Mutating a minibinder against 4-amino-4-deoxy-L-arabinose transferase

The target is 4-amino-4-deoxy-L-arabinose transferase from an Actinomycetes bacterium, possibly just one domain of it.

Target sequence: MDQALEGLVPRLEAAQPKCGATAVIAIDGRSGSGKTFLADRLVDACGAQIIRLEDLYGGWDGLDAGVDRAADALNSIASGIDPVSVPEFNWQTQQWDEPRVLAPSPLLIIEGCGAGASELAQWTSLLICVESDSETRKDRAQTRPDWPVFADHWDGWAAQEAAHIAASSVESRADVVVSN

Starting binder: QIIIDVDPDTGDVYVFFRDPDDDDDIAEVVYYDAEDGQLYYADDDVDEDEYEKQYQAALLIAALFIANQ

Here is the predicted structure of the unmutated complex.
Amino acid sequence: MDQALEGLVPRLEAAQPKCGATAVIAIDGRSGSGKTFLADRLVDACGAQIIRLEDLYGGWDGLDAGVDRAADALNSIASGIDPVSVPEFNWQTQQWDEPRVLAPSPLLIIEGCGAGASELAQWTSLLICVESDSETRKDRAQTRPDWPVFADHWDGWAAQEAAHIAASSVESRADVVVSN
Amino acid sequence: QIIIDVDPDTGDVYVFFRDPDDDDDIAEVVYYDAEDGQLYYADDDVDEDEYEKQYQAALLIAALFIANQ
Repeated sequence: MDQALEGLVPRLEAAQPKCGATAVIAIDGRSGSGKTFLADRLVDACGAQIIRLEDLYGGWDGLDAGVDRAADALNSIASGIDPVSVPEFNWQTQQWDEPRVLAPSPLLIIEGCGAGASELAQWTSLLICVESDSETRKDRAQTRPDWPVFADHWDGWAAQEAAHIAASSVESRADVVVSN
Repeated sequence: QIIIDVDPDTGDVYVFFRDPDDDDDIAEVVYYDAEDGQLYYADDDVDEDEYEKQYQAALLIAALFIANQ
């Protein structure tokens, strides 16, 4: 067990960087699939930096806008800009907080529905897609603290997710699919 | 394409190689049995040269799911 972990972490960290000196791991998946759980474990195991697309969406109709903002951040990293500022949307106040400074890192995780967008592919070293069936995903979402608000937006958000996954062929392009 | 299948009821983990264009061409690489806590590796060689990056990432992901039981 522990020997497998010890052997794999350096190899993942040696992934070919495609975003300047940074290797980007994209974790895509629909709401309720478990992508946040996976991303958090990878951050802990590898010491990676993370961009969470939920901080970039800017609202319930903002999936594509969030991808655009992620592309801006990756372009800045690839251009050698240091420090890079990443927008941070506050869902409680529905306002933009002060941008977060992203520390330089050899390994960056981008997590959220949209992380596998074709617009980000030029910078992405590894694409992970996290899947679950729609009933399981909705059941999990209903246990979230924000479900009373999310319930009103579930269908509209699901439509944006489906459009994104189809338009970017995320499921077939993924290097790794996690069925959860 | 590497598939990591986590059984939510048992905690068992299966890792497969799959051709995304041919669902019937599947090779199991690793199985984690949550009851005995052991990893089982397939004896058959997988074409690791073609999927080395994905294979290493899949093993890391499987190990993380197992280690955080």

Every structure and every effect on binding described here is computed by a predictive model, not measured.

What does Leu39Met do to the starting binder, our first baseline? It is predicted to leave binding about the same. Leucine and methionine, both hydrophobic and similar in size, each rest against the target's Met1 from the binder's fourth strand.

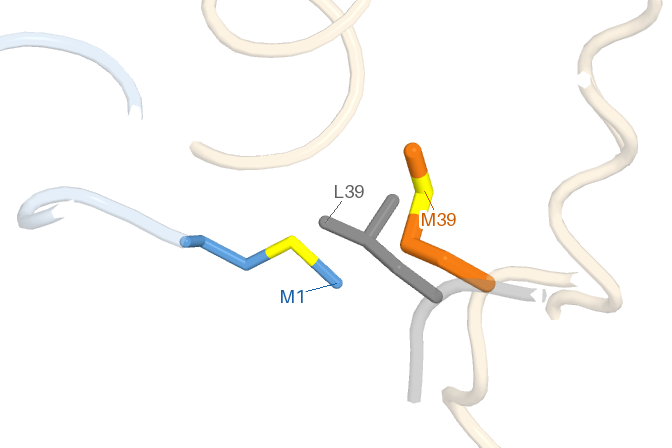
Leu39Met beside target Met1, with the old side chain in gray, the new one in orange and the target in blue. These views use one predicted model apiece and draw its polar contacts as dashes; the text follows the consensus of the predictions, so the two can differ.

What about Gln1Asn, at the start of the binder's first strand? Expected affinity hardly moves. Glutamine hydrogen-bonds to the backbone of target Glu171 and Ala174 and lies against Val177. The shorter asparagine keeps only the Ala174 bond, so the other contacts seem dispensable.

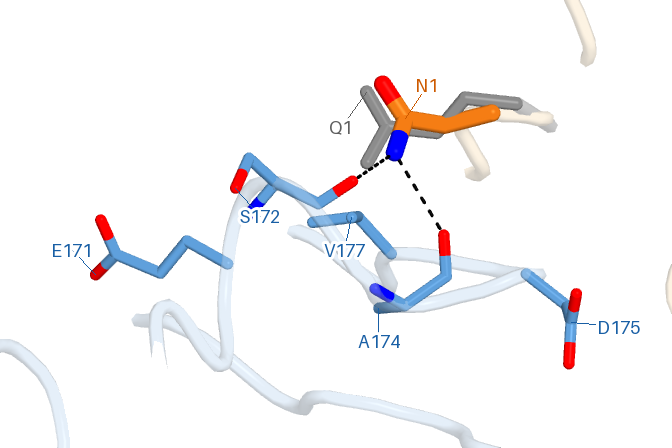
Gln1Asn with target Glu171, Ala174 and Val177.

And Gln1Phe? This mutation is predicted to diminish binding sharply, and the model cannot place the binder reliably. A phenyl ring cannot make glutamine's hydrogen bonds, and its rigid bulk may fit poorly beside the target's loop.

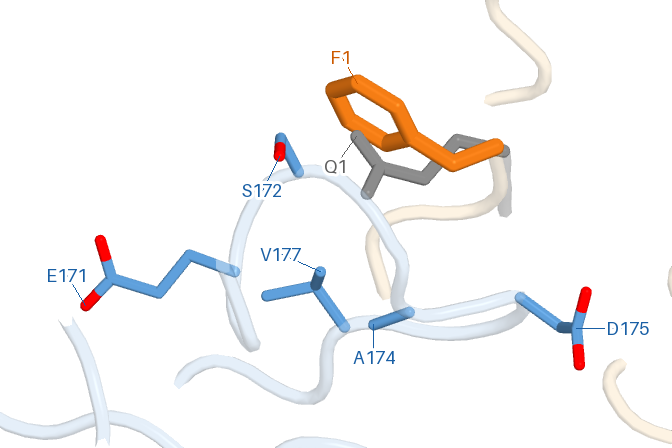
Gln1Phe with target Glu171, Ala174 and Val177.

How does Gln56Met fare in the binder's helix? Predicted binding is essentially unchanged. Methionine lies against target Leu8 and Arg11 just as glutamine does. Elsewhere, binder Val6 picks up target Asn180, while binder Ala63 loses target Leu5.

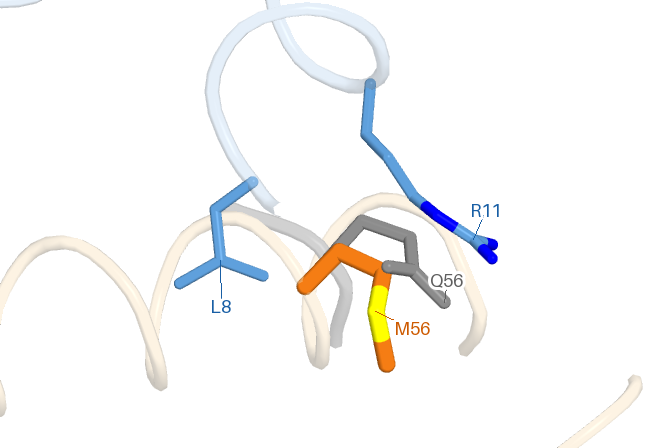
Gln56Met with target Leu8 and Arg11.

What happens with Ile4Tyr? The mutant is expected to reduce affinity. Binder Ile4 pairs its backbone with target Val177 and Ser179, joining the two proteins' strands, while its side chain meets Val176 and Val178. Tyrosine may be too large here, though the mutant's position on the target is too uncertain to tell.

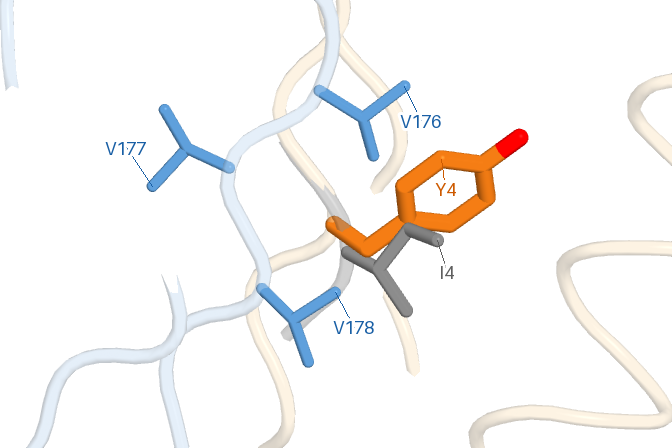
Ile4Tyr with target Val176, Val177 and Val178.

What is the effect of Ile66Gln, late in the helix? It is predicted to diminish binding, leaving no dependable model of the complex. Binder Ile66 only grazes target Met1, so the contacts offer little explanation.

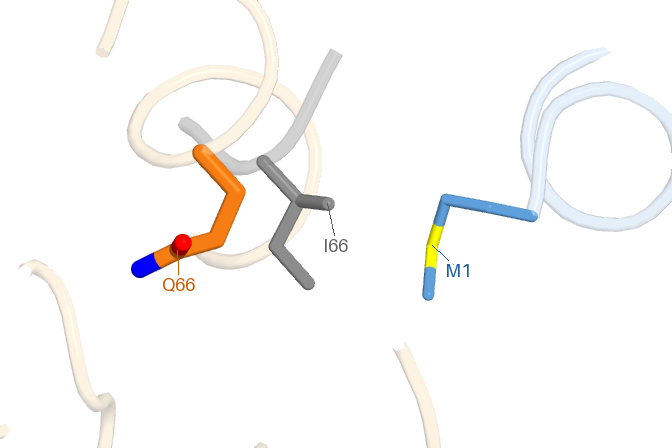
Ile66Gln near target Met1.

How do Gln1Ser, Leu59Val and Leu64Glu work together? The trio is expected to reduce affinity, and the binding arrangement becomes uncertain. In the baseline, binder Leu59 touches target Leu8, and binder Leu64 lies against target Arg41 and Leu42. Putting a charge on that largely oily helix face could be costly, but any of the mutations may be responsible.

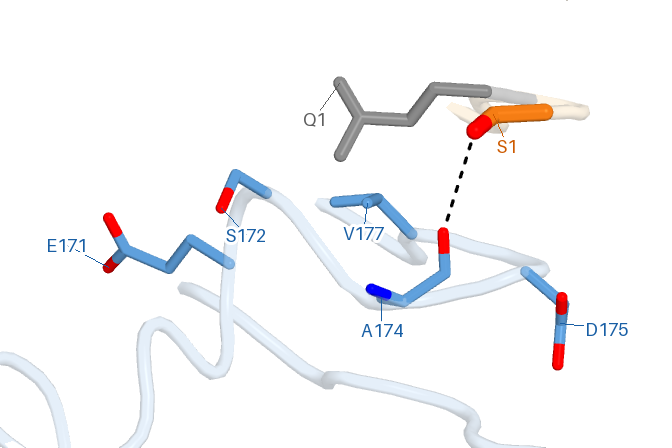
Gln1Ser with target Glu171, Ala174 and Val177.

Does Ile61Leu change anything? Binding is predicted to hold steady. Isoleucine reaches from the helix to target Leu38 and Ile128, and leucine adds Leu42 and Val176. Either hydrophobic shape seems to serve, and more contacts need not mean a better design.

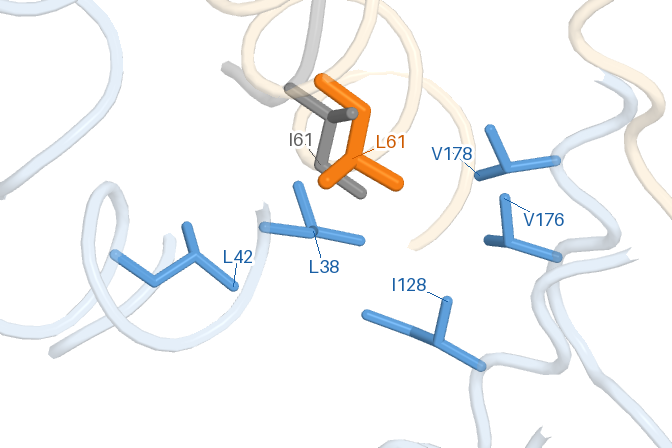
Ile61Leu among target Leu38, Leu42, Ile128 and Val176.

What about combining Gln1Met, Ala63Gln and Phe65Leu? Expected affinity stays much the same. The new methionine keeps target Val177 but loses the hydrogen bonds, and binder Gln63 touches target Leu5 as alanine does. Binder Leu65 gives up phenylalanine's contacts with target Phe37 and Leu38 and only brushes Val178. The losses are either tolerated or offset.

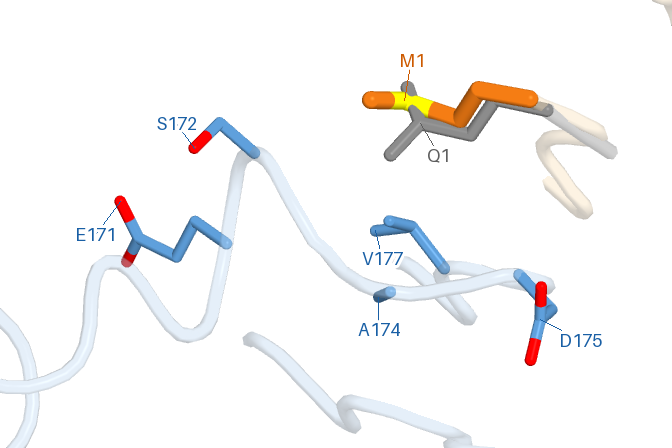
Gln1Met with target Glu171, Ala174 and Val177.

And Gln1His with Gln56Tyr and Ile61Leu? This mutant is predicted to diminish binding greatly, with no trustworthy placement on the target. Ile61Leu is neutral alone, so suspicion falls on the new rings: histidine by the target's Ala174 loop and tyrosine by its Leu8 and Arg11. Their effects cannot be separated.

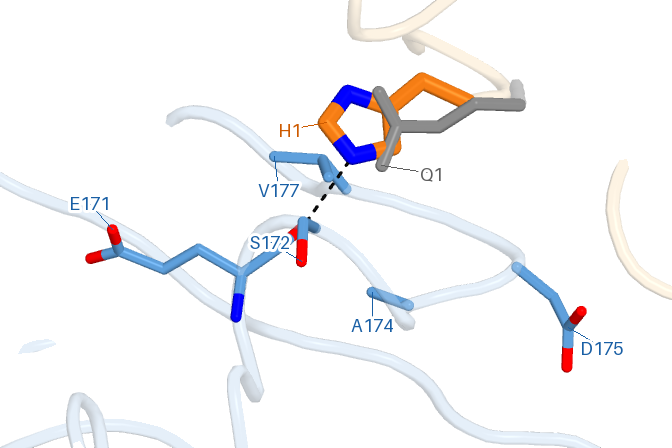
Gln1His with target Glu171, Ala174 and Val177.

How does Tyr32Trp do in the binder's third strand? It makes little difference to predicted binding. Tyrosine touches target Met1, whereas tryptophan has no consistent partner, suggesting that this contact contributes little.

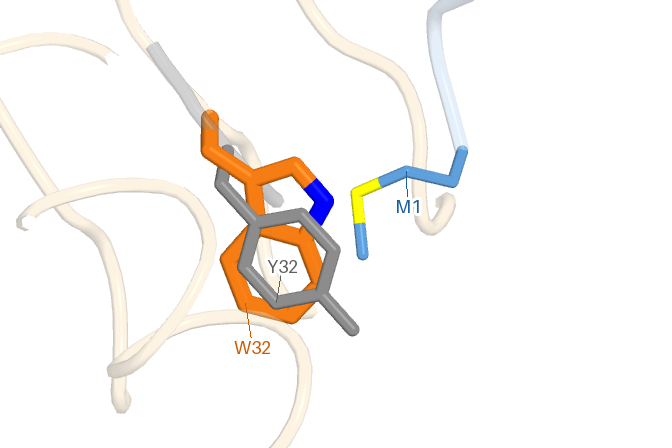
Tyr32Trp near target Met1.

What does Leu39Arg do? It is expected to reduce affinity, and the complex can no longer be modelled with confidence. Since leucine and methionine both work against target Met1, arginine's charge probably suits this nonpolar spot poorly.

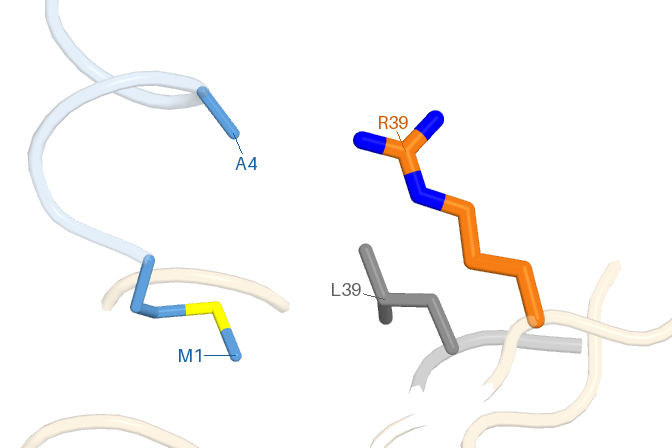
Leu39Arg with target Met1 and Ala4.

What comes of Gln1Leu, Leu39Met and Ala57Val together? They are predicted to diminish binding, and the mutant's contacts are unclear. Leu39Met is neutral alone. Leucine removes the first residue's side-chain hydrogen bonds, while valine, a poorer helix former, adds bulk where binder Ala57 meets target Leu126. Either could matter.

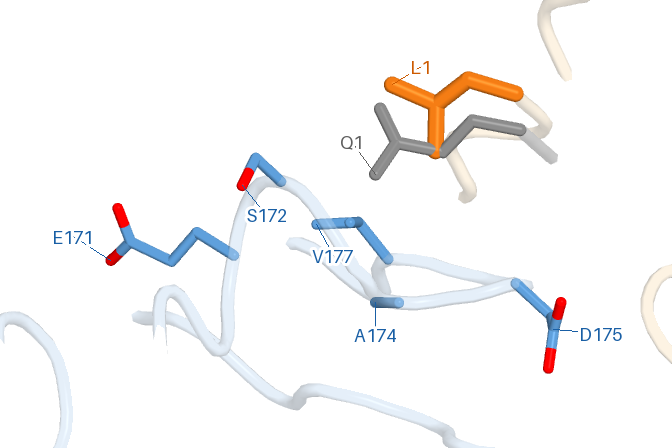
Gln1Leu with target Glu171, Ala174 and Val177.

What about Phe65Tyr? This mutation is predicted to boost binding, and the mutant becomes the baseline. The ring stays against target Phe37 and Val178 but leaves Leu38, and binder Val6 gains target Asn180. The added hydroxyl has no evident hydrogen-bond partner, so the contacts do not fully explain the gain.

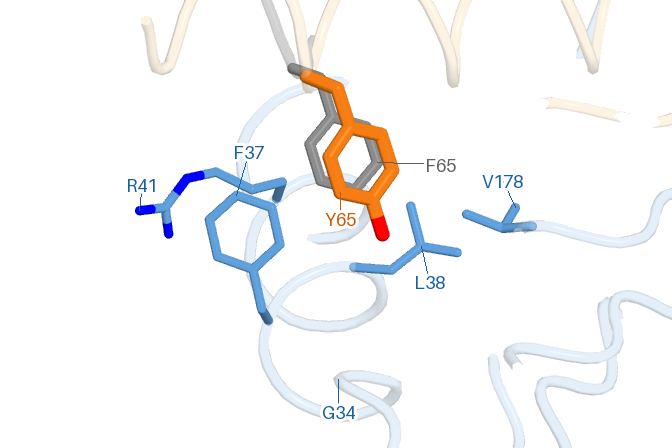
Phe65Tyr with target Phe37, Leu38, Arg41 and Val178.

How does Ile4Met fare on this baseline? It is expected to reduce affinity. Methionine preserves the backbone pairing and the contact with target Val178, but loses Val176. Isoleucine branches close to the backbone, a shape that favors strands, and flexible methionine may support this strand less well.

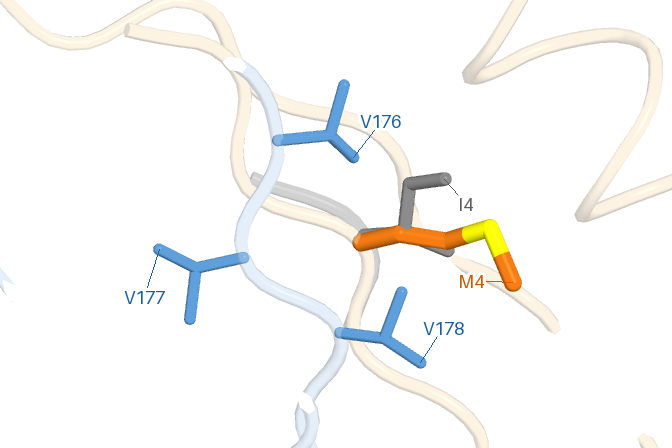
Ile4Met with target Val176, Val177 and Val178.

What do Tyr14Trp, Ala42Phe and Asp44Ile do as a set? They are expected to enhance affinity, and all three join the baseline. Position 14 is in the binder's second strand and the others are in a loop. None touches the target consistently, before or after, so any benefit is presumably indirect, perhaps through the binder's own fold.

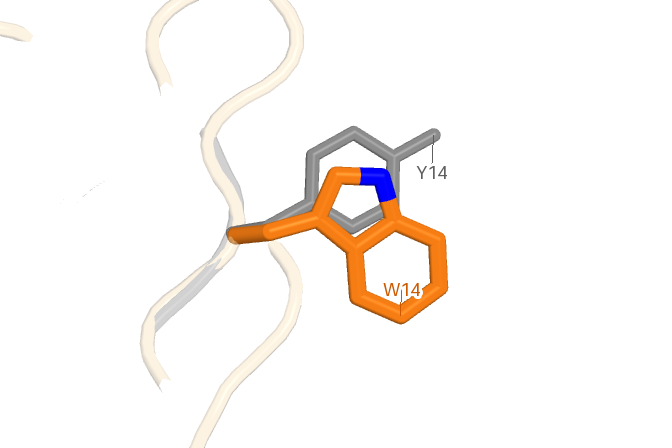
Tyr14Trp, with no target residue close enough to draw.

And Ile4Val with Gln56Asn and Ala62Leu? The combination is predicted to boost binding and is carried forward. Valine keeps the branched shape, the strand pairing and target Val178, and binder Ile2 takes over the contact with target Val176. Binder Gln56 only skims target Leu8 in the baseline, whereas asparagine lies against Leu8 and Arg11 and hydrogen-bonds to the arginine. Position 62 makes no lasting target contact either way. Binder Lys53 also gains a salt bridge to target Asp175, as binder Gln54 loses its hydrogen bond there. No single mutation can take the credit.

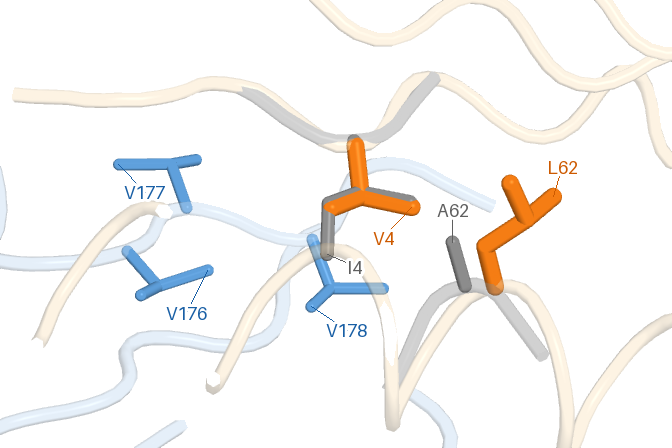
Ile4Val and Ala62Leu, with target Val176, Val177 and Val178.

What happens with Ala63Met, Leu64Phe and Tyr65Phe? Together they are expected to reduce affinity, so the baseline stands. Each reaches more of the target: binder Met63 adds Met1, Phe64 adds Leu38 and Ala45, and Phe65 adds Asn180. However, the Lys53 salt bridge disappears, as does a hydrogen bond from binder Asn68 to target Arg41. Those losses, or undoing Phe65Tyr, may outweigh the extra packing.

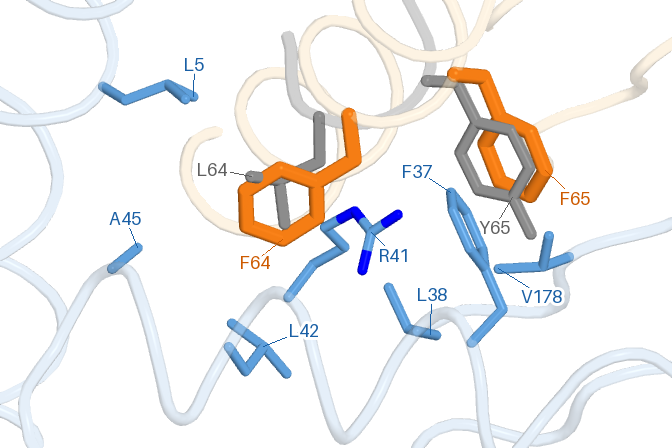
Leu64Phe and Tyr65Phe with target Leu5, Phe37, Leu38, Arg41, Leu42, Ala45 and Val178.

The best design therefore carries Ile4Val, Tyr14Trp, Ala42Phe, Asp44Ile, Gln56Asn, Ala62Leu and Phe65Tyr. It is predicted to bind far better than the starting binder, with a confidently modelled interface.

Final binder: QIIVDVDPDTGDVWVFFRDPDDDDDIAEVVYYDAEDGQLYYFDIDVDEDEYEKQYNAALLILALYIANQ

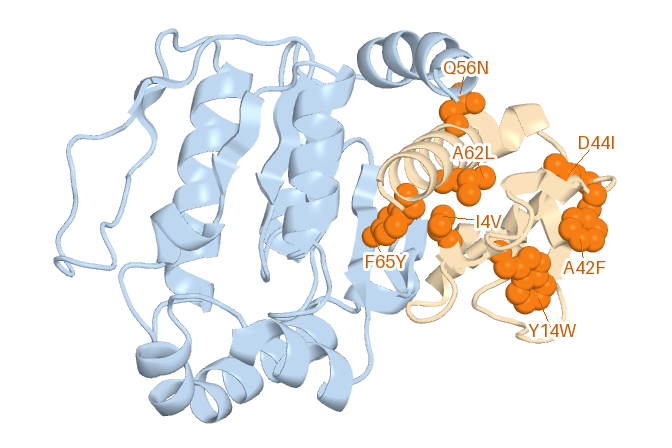
The final complex, with the target in pale blue, the binder in pale orange and the side chains that differ from the start as orange spheres.

The predictions favor a binder that meets this target with a strand and a helix. Binder positions 2, 4 and 6 pair through their backbones with the target's Asp175 to Ser179 stretch, and position 4 does best with compact, branched isoleucine or valine. On the helix, aliphatic residues at 60, 61, 63 and 64 cover target Leu5, Leu8, Leu38 and Leu42, while tyrosine is preferred to phenylalanine at 65, against target Phe37 and Val178. Polar contacts border this patch in the best design: binder Lys53 with target Asp175, Asn56 with Arg11, and Asn68 with Arg41, though none is tested alone.

The predictions argue against phenylalanine at binder position 1, tyrosine or methionine at 4, arginine at 39 and glutamine at 66. They also suggest caution with both charge and extra bulk on the helix's oily face, although that evidence comes only from combined mutations.